The binder covers a broad, arginine-rich surface of adenylate kinase, made of several helices and the loops between them, with a hydrophobic patch on one side.

Target sequence: MVKLVLIGPPGAGKGTQAERLVRDYGLMHISTGDLLREAIKAETPLGREAKAAVDGGTLVPDEVVIGLVEERLSDKKPAQGFILDGFPRTVAQAEALERLLYSLDKPLDHVIIFDIAIDSLDERIAKRAEQTRAVGAQERSDDNAEVLKKRLEEFSRATAALSPFYEHRRLLRRVDASAGIDDVAAQIGSLLGRAIKVRC

Starting binder, 73 residues: GEEEEKYSRAIIEAFFEAIENPDQLEKLFEAIRKHPDKEKALKILRGLLAYYLYIDYDLDEELVAEIYKLLEQ

Modelled complex:
Amino acid sequence: MVKLVLIGPPGAGKGTQAERLVRDYGLMHISTGDLLREAIKAETPLGREAKAAVDGGTLVPDEVVIGLVEERLSDKKPAQGFILDGFPRTVAQAEALERLLYSLDKPLDHVIIFDIAIDSLDERIAKRAEQTRAVGAQERSDDNAEVLKKRLEEFSRATAALSPFYEHRRLLRRVDASAGIDDVAAQIGSLLGRAIKVRC
Amino acid sequence: GEEEEKYSRAIIEAFFEAIENPDQLEKLFEAIRKHPDKEKALKILRGLLAYYLYIDYDLDEELVAEIYKLLEQ
């Protein structure tokens, strides 16, 4: 059983890699975004709590999200393991997840961060804006670049807090998300091959 | 009430469809326009977008930009 957390910014190929891991290793993909959608649609008790937060224009409480994860892990019983996506985002959430997974006898094997050169963020945005101005599409390009910048900054903040937590636990793995999809898959496969080839 | 709840649910369902298929974005805007309480409709949309951005869900960049334009009105 392989138990993974994926952490990555938008556009890093996290979803594509999750799909490959499901296909190639039979892992159960647990997306908190999908869990939320399903719970709200099904009007479960946790779904009703989540909808109340949505109706109020606020973030879904941590206890609701961890409860959704617990329900999925208890109900489906993933034979080959799982990929958790969208949680944790804070150290408090990581601690809650650790307690949950310990209680289920399913401790994590890897926390995989899809690494992007954060220090080149401004350069990437400036270059994209310049290229768009050259073709006369500045307004649309500026809107998309600002959205991307906000999302990358949020990812950087989350990574800055979570990396030491998981590094101390020897769970942190980094993959170069600037590489092509096949190269990233090879990096992940190498991590899983090492874990699966335990010397016991 | 119950009728307002139906319109609120339509927004939530249209948002879920739009994040899976950005070509469905106009259905989301139509659901917003049909909601009897405009302030509440935008509040629901803001909460959904905020959460999905928070969890780094793989959202289309143009989709997010268009929703921001609507929210800034």
């Amino acid at each position: 059983m392989v138990k993974l957390v994926l952490i990555g910014p938008p556009g890093a190929g996290k979803g594509t890699q999750a799909e490959r891991l499901v296909r190639d290793y039979g892992l159960m993909h647990i997306s908190t975004g999908d869990l939320l959608r399903e719970a709200i649609k099904a009007e479960t008790p946790l779904g009703r709590e989540a909808k109340a937060a949505v109706d109020g224009g606020t973030l879904v409480p941590d206890e609701v999200v961890i409860g959704l994860v617990e329900e999925r892990l208890s109900d489906k019983k993933p034979a080959q393991g799982f990929i958790l996506d969208g949680f944790p985002r804070t150290v408090a959430q990581a601690e809650a997840l650790e307690r949950l997974l310990y209680s289920l006898d399913k401790p994590l094997d890897h926390v995989i961060i899809f690494d992007i050169a954060i220090d080149s963020l401004d350069e990437r945005i400036a270059k994209r804006a310049e290229q768009t101005r050259a073709v006369g599409a500045q307004e649309r390009s500026d809107d998309n670049a600002e959205v991307l910048k906000k999302r990358l900054e949020e990812f950087s903040r989350a990574t800055a807090a979570l990396s030491p937590f998981y590094e101390h636990r020897r769970l942190l793995r980094r993959v170069d998300a600037s590489a092509g999809i096949d190269d990233v898959a090879a990096q992940i496969g190498s991590l899983l091959g090492r874990a699966i080839k335990v010397r016991c | 009430g119950e009728e307002e709840e139906k319109y609120s649910r339509a927004i939530i369902e249209a948002f879920f469809e739009a994040i899976e298929n950005p070509d469905q974005l106009e259905k989301l805007f139509e659901a917003i326009r049909k909601h009897p309480d405009k302030e509440k409709a935008l509040k629901i949309l803001r909460g959904l977008l905020a959460y999905y951005l928070y969890i780094d869900y793989d959202l289309d960049e143009e989709l997010v930009a268009e929703i921001y334009k609507l929210l800034e009105q």

At the start, binder helix 1 lies against target Arg37, Ile40, Lys51 and Val54. Helix 3 reaches from target Leu36 and Val60 to Arg89, the following loop meets Arg151, and helix 4 runs along Arg140 to Leu148. Nothing here was measured at the bench, so every structure and outcome is a computed prediction. Each step adds binder mutations to the running best and is compared with it.

## Step 1: R9K/F16L

R9K/F16L is predicted to be harmful. Binder Lys9 keeps the salt bridge to target Glu43, but loses the packing that arginine made there and its hydrogen bond to the backbone of target Ile40. Binder Leu16 still touches target Arg37 and Ile40, with a smaller side chain. Either loss could matter, and the starting design remains the running best.

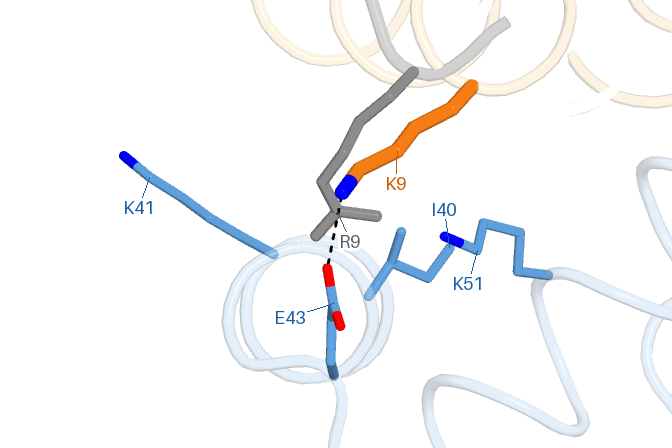
R9K near target Ile40, Lys41, Glu43 and Lys51, with the old side chain gray, the new one orange and target residues blue. Only one of the repeated predictions is pictured each time, with dashes for its possible hydrogen bonds; the description keeps to bonds found in a majority of the models.

## Step 2: I12Y/Y51R

I12Y/Y51R is predicted to destabilize the complex severely. No reliable bound arrangement emerges, so only the old contacts offer clues. Binder Ile12 rested on target Lys51 and Val54, and binder Tyr51 on Leu36, Leu59, Val60 and Val65. Burying a charged arginine among those four hydrophobic residues is probably costly, though the larger ring at position 12 may contribute.

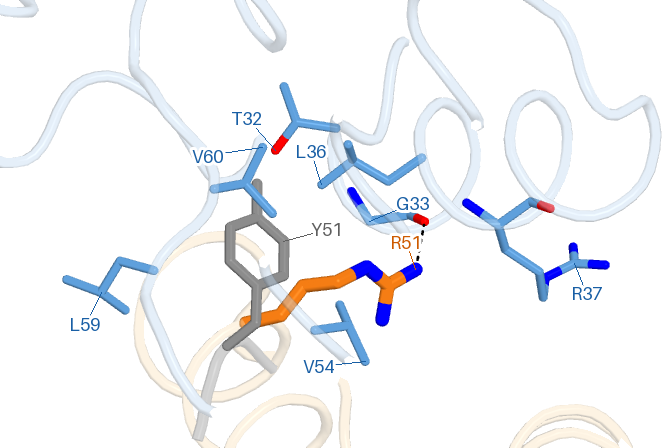
Y51R with target Thr32, Gly33, Leu36, Arg37, Val54, Leu59 and Val60.

## Step 3: L48K/Y57S

With L48K/Y57S, predicted binding is much weaker. The binder's placement becomes uncertain. Its Leu48 had a hydrophobic contact with target Val54, which a charged lysine would suit poorly. Binder Tyr57 lay against target Gly33 and hydrogen-bonded to Asp34, and serine is probably too short to do either.

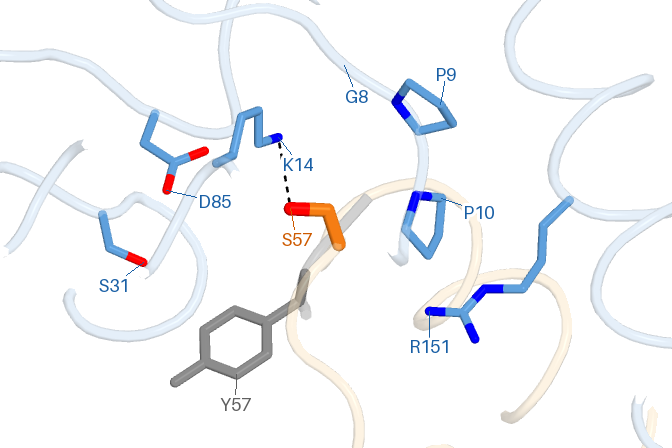
Y57S with target Gly8, Pro9, Pro10, Lys14, Ser31, Asp85 and Arg151.

## Step 4: F16V/I44M/G47N

F16V/I44M/G47N is predicted to be very harmful. Again the model cannot dock the binder convincingly. Valine offers far less surface than binder Phe16 did to target Arg37 and Ile40. Binder Ile44 and Gly47 only grazed the target around Val54, but light contact need not mean spare room, and asparagine may crowd target Gly57 and Thr58.

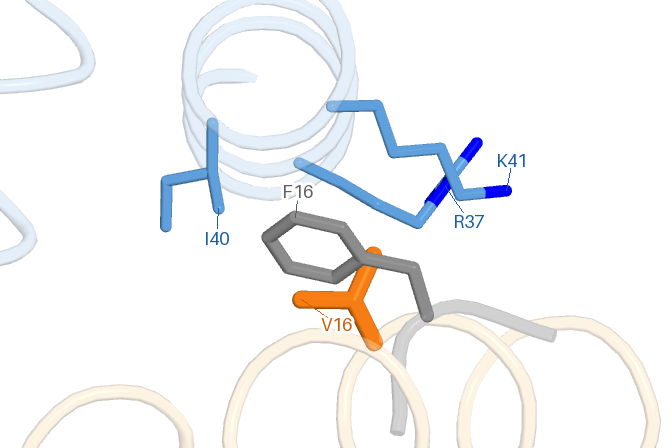
F16V with target Arg37, Ile40 and Lys41.

## Step 5: Y51F/E62N

Y51F/E62N is predicted to stabilize the complex. Binder Phe51 keeps all the tyrosine's hydrophobic partners while shedding a hydroxyl, which plausibly suits a nonpolar pocket. Binder Asn62 trades a salt bridge with target Arg140 for a hydrogen bond and packing against it, and its backbone bonds to target Asn144. The credit cannot be divided, and both mutations enter the running best.

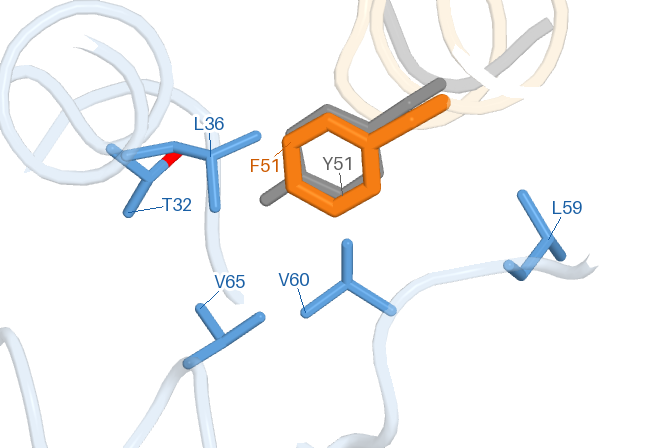
Y51F with target Thr32, Leu36, Leu59, Val60 and Val65.

## Step 6: D56N/D58E/E61K

Predicted binding is weaker with D56N/D58E/E61K. Binder Asn56 and Glu58 find hydrogen bonds to the backbone of target Gly8 and Gly11, respectively. However, the salt bridge from binder Asp56 to target Arg89 goes, and the one from binder Glu61 to target Arg128 becomes a meeting of two positive charges. The new bonds apparently cannot cover those losses, so the set is dropped.

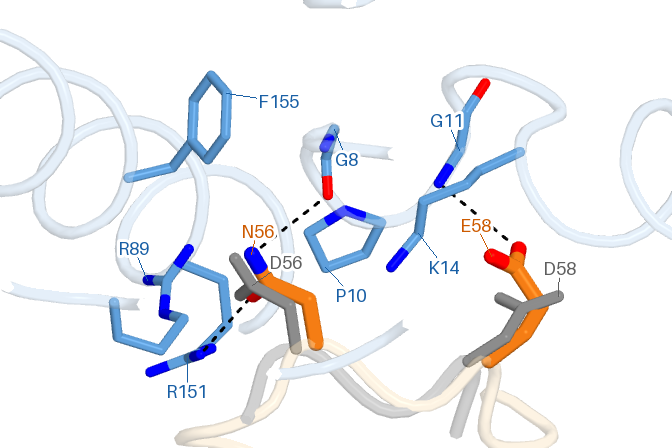
D56N/D58E with target Gly8, Pro10, Gly11, Lys14, Arg89, Arg151 and Phe155.

## Step 7: D56A/D58G

D56A/D58G is predicted to be strongly destabilizing. Binder Ala56 touches target Pro10 instead of pairing with Arg89, and binder Gly58, like the aspartate before it, makes little contact. The whole binder shifts, gaining some contacts along helix 1 while its Phe16 leaves target Ile40 and its Phe51 leaves Val65. Removing two negative charges and adding a flexible glycine may unsettle the loop on this positive surface.

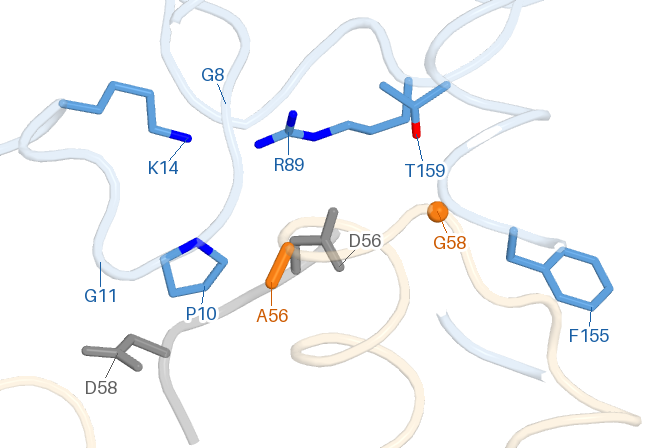
D56A/D58G with target Gly8, Pro10, Gly11, Lys14, Arg89, Phe155 and Thr159.

## Step 8: I12Y/I44W

I12Y/I44W is predicted to be harmful. Binder Tyr12 keeps its old partners, reaches target Ile40 and hydrogen-bonds to Asp55, which binder Trp44 also touches. Meanwhile, binder Glu5 loses its salt bridge to target Lys51. The added contacts do not explain the decline, although two bulky rings may displace helix 1. Since the binder still docks with Tyr12, Y51R looks the likelier culprit in step 2.

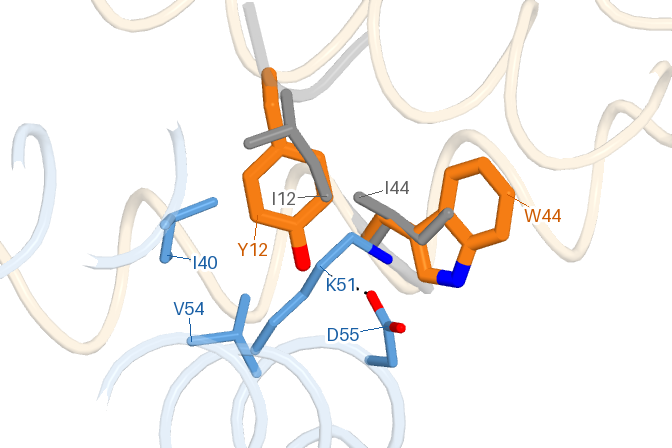
I12Y/I44W with target Ile40, Lys51, Val54 and Asp55.

## Step 9: Y52Q/Y57Q

Y52Q/Y57Q makes predicted binding far weaker. Binder Tyr52 packed against target Gly33 and Leu36 and hydrogen-bonded to the Gly33 backbone, whereas Gln52 makes no lasting contact. Binder Gln57 keeps its backbone bond to target Arg151, but turns from Gly33 and Asp34 toward Gly8, Pro9, Pro10 and Arg89. A flat ring can lie close over a glycine, and flexible glutamine seems a poor substitute at one or both positions.

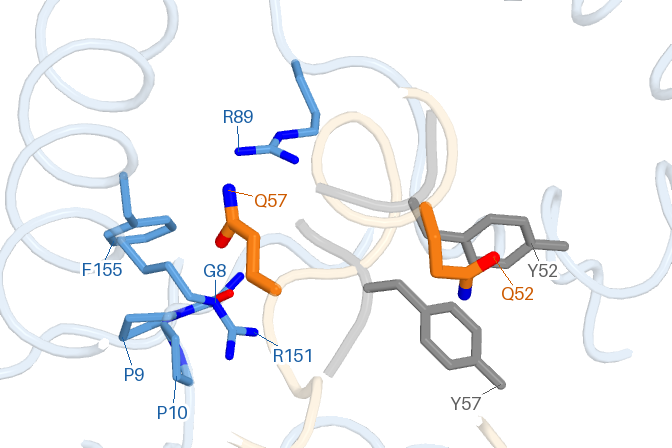
Y57Q/Y52Q, with the old binder overlaid on the new pose, near target Gly8, Pro9, Pro10, Arg89, Arg151 and Phe155.

## Step 10: G47A/I55V

G47A/I55V is predicted to be helpful. Binder Ala47 now packs against target Gly57, which glycine only brushed, and alanine also tends to steady a helix. The smaller binder Val55 retains the contact with target Gly86. Binder Ile44 settles onto target Val54, while binder Lys43 lets go of Gly56 and Gly57. A closer fit of helix 3 may explain the gain, and the pair joins the running best.

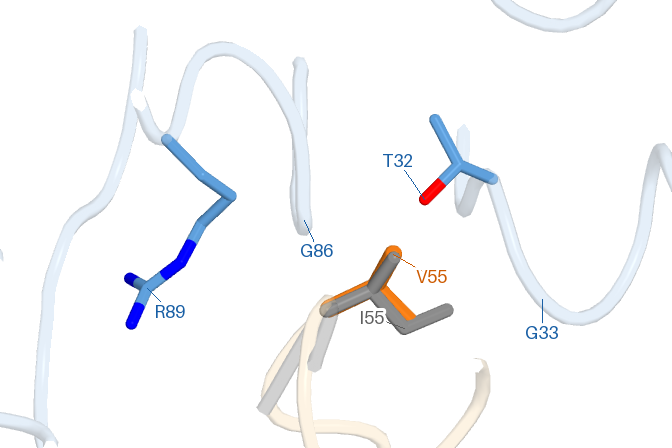
I55V with target Thr32, Gly33, Gly86 and Arg89.

## Step 11: A47E/F51Y

A47E/F51Y is predicted to destabilize the complex greatly. No dependable pose remains. Binder Tyr51 returns a hydroxyl to the pocket around target Leu36 and Val60, but the starting design docked with that residue. Suspicion falls more on binder Glu47, a long, charged side chain where a methyl group sat against target Gly57.

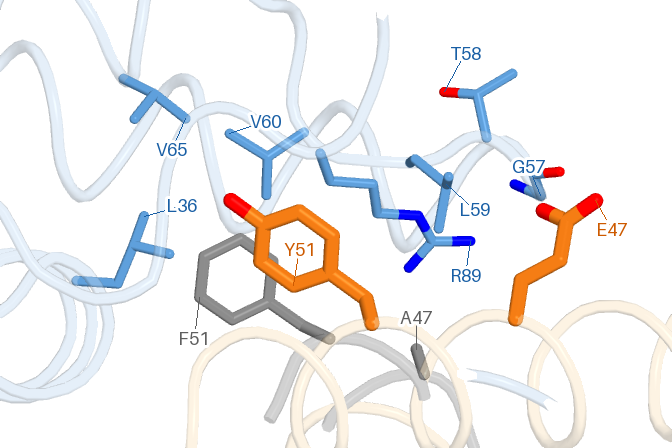
F51Y/A47E with target Leu36, Gly57, Thr58, Leu59, Val60, Val65 and Arg89.

## Step 12: E5P/V64F

The pair E5P/V64F is predicted to be very harmful. Binder Pro5 gives up the salt bridge to target Lys51, and proline can disturb a helix. Binder Phe64 leans on target Arg151 instead of Val147. Along the same helix, binder Glu61 loses target Asn144, and binder Ala65 and Lys69 both lose Asp143, suggesting that the ring pries helix 4 away.

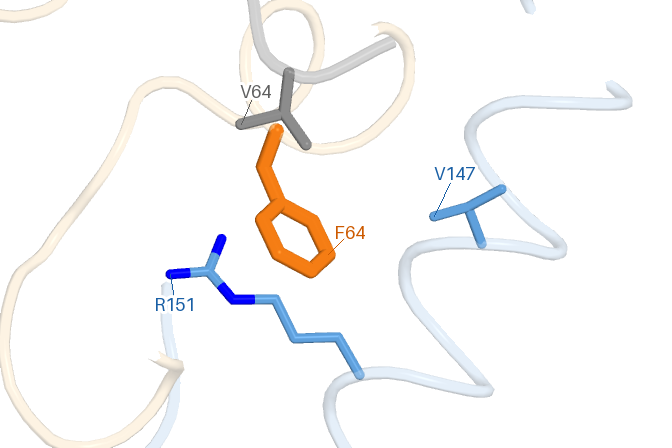
V64F with target Val147 and Arg151.

## Step 13: E5V/A47E

Predicted binding is much weaker with E5V/A47E. The model finds no convincing complex. Valine cannot replace the salt bridge from binder Glu5 to target Lys51, yet the binder still docked without it in steps 8 and 12. Binder Glu47 is shared with step 11, which strengthens the case that it fits badly beside target Gly57, though it is never tested alone.

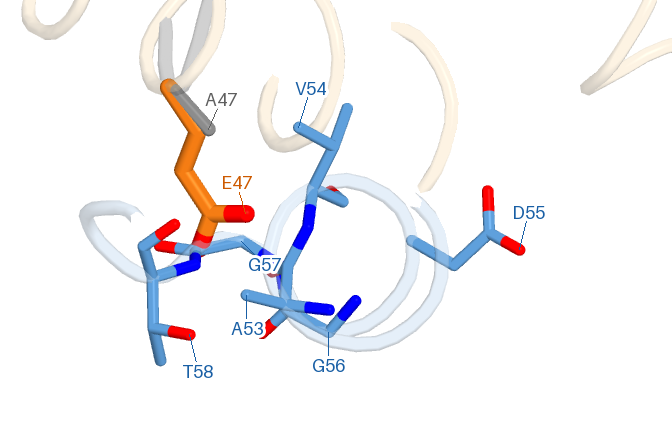
A47E, with the variant overlaid on the earlier design's pose, near target Ala53, Val54, Asp55, Gly56, Gly57 and Thr58.

## Step 14: E13M/Y54Q/Y68R

E13M/Y54Q/Y68R is predicted to be helpful. Binder Met13 packs against target Lys41, where glutamate had no steady partner, and binder Arg9 gains a hydrogen bond to the Lys41 backbone and packing on Glu43. Binder Gln54 keeps its backbone bond to target Arg89, but loses the ring's packing there and the hydrogen bond to Gln93. Binder Arg68 gives up target Val147 and sits near the similarly charged Lys150. Gains on helix 1 may outweigh these apparent costs, but no mutation is isolated. All three pass into the running best.

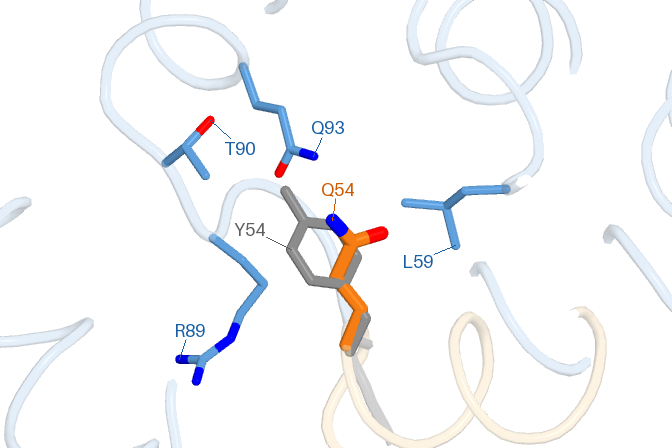
Y54Q with target Leu59, Arg89, Thr90 and Gln93.

## Step 15: I44L/A47S/D56A

I44L/A47S/D56A is predicted to be severely destabilizing. The binder no longer has a well-defined position. Leucine alters the shape that binder Ile44 presented to target Val54 and Asp55, and binder Ser47 brings a hydroxyl to the close contact with target Gly57. Binder Asp56 was by now only skimming target Arg89 and Arg151, though its charge may still matter. The old contacts do not identify a single cause.

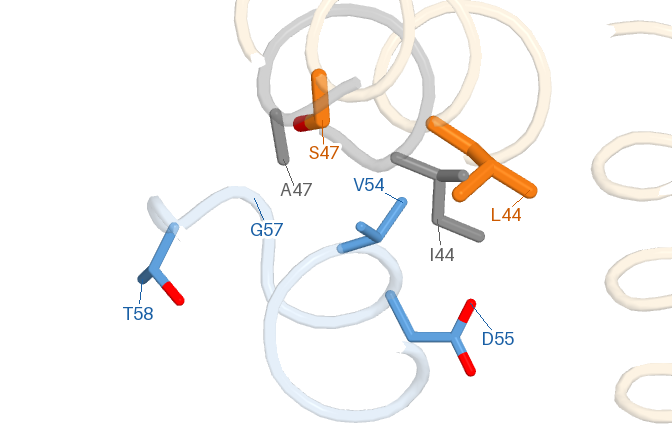
A47S/I44L with target Val54, Asp55, Gly57 and Thr58.

## What this target wants

The best design overall comes from step 14 and carries E13M/G47A/Y51F/Y54Q/I55V/E62N/Y68R. Its interface is modelled with confidence, and its predicted binding is much stronger than that of the starting design.

Final binder: GEEEEKYSRAIIMAFFEAIENPDQLEKLFEAIRKHPDKEKALKILRALLAFYLQVDYDLDENLVAEIRKLLEQ

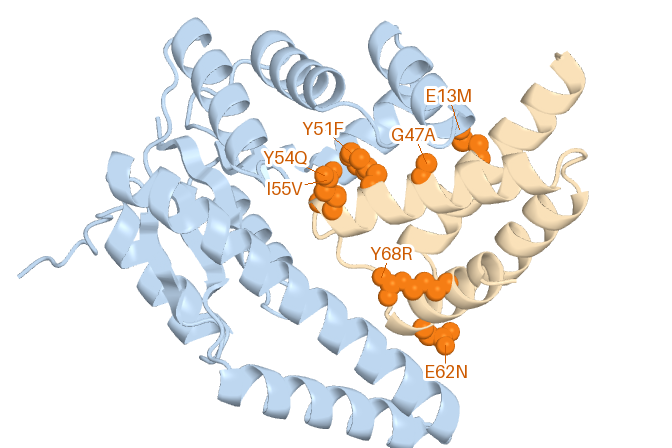
The final complex, with the target pale blue, the binder pale orange and side chains that differ from the start as orange spheres.

Every step changed several residues, so preferences at single positions are inferences. The predictions favor a nonpolar center on helix 3, with binder Phe51 in the pocket of target Leu36, Leu59, Val60 and Val65, binder Tyr52 over Gly33, and binder Ile44 and Leu48 against Val54. Small side chains suit the contacts with target glycines, with binder Ala47 at Gly57 and Val55 at Gly86.

On helix 1, they favor binder Ile12, Met13 and Phe16 covering target Val54, Lys41 and Ile40. Polar partners surround this center, with binder Glu5 at target Lys51, Arg9 at Glu43, Glu61 at Arg128 and Asn62 at Arg140. In the binder loop, Asp56 and Tyr57 are best retained, although the final contacts do not fully show why.

The predictions argue against charge at binder positions 48 and 51, polar or larger residues than alanine at 47, bulky rings at 12, 44 and 64, and smaller side chains at 16, 52 and 57. Extra contacts alone are a poor guide on this surface, especially when they come at the cost of an existing salt bridge.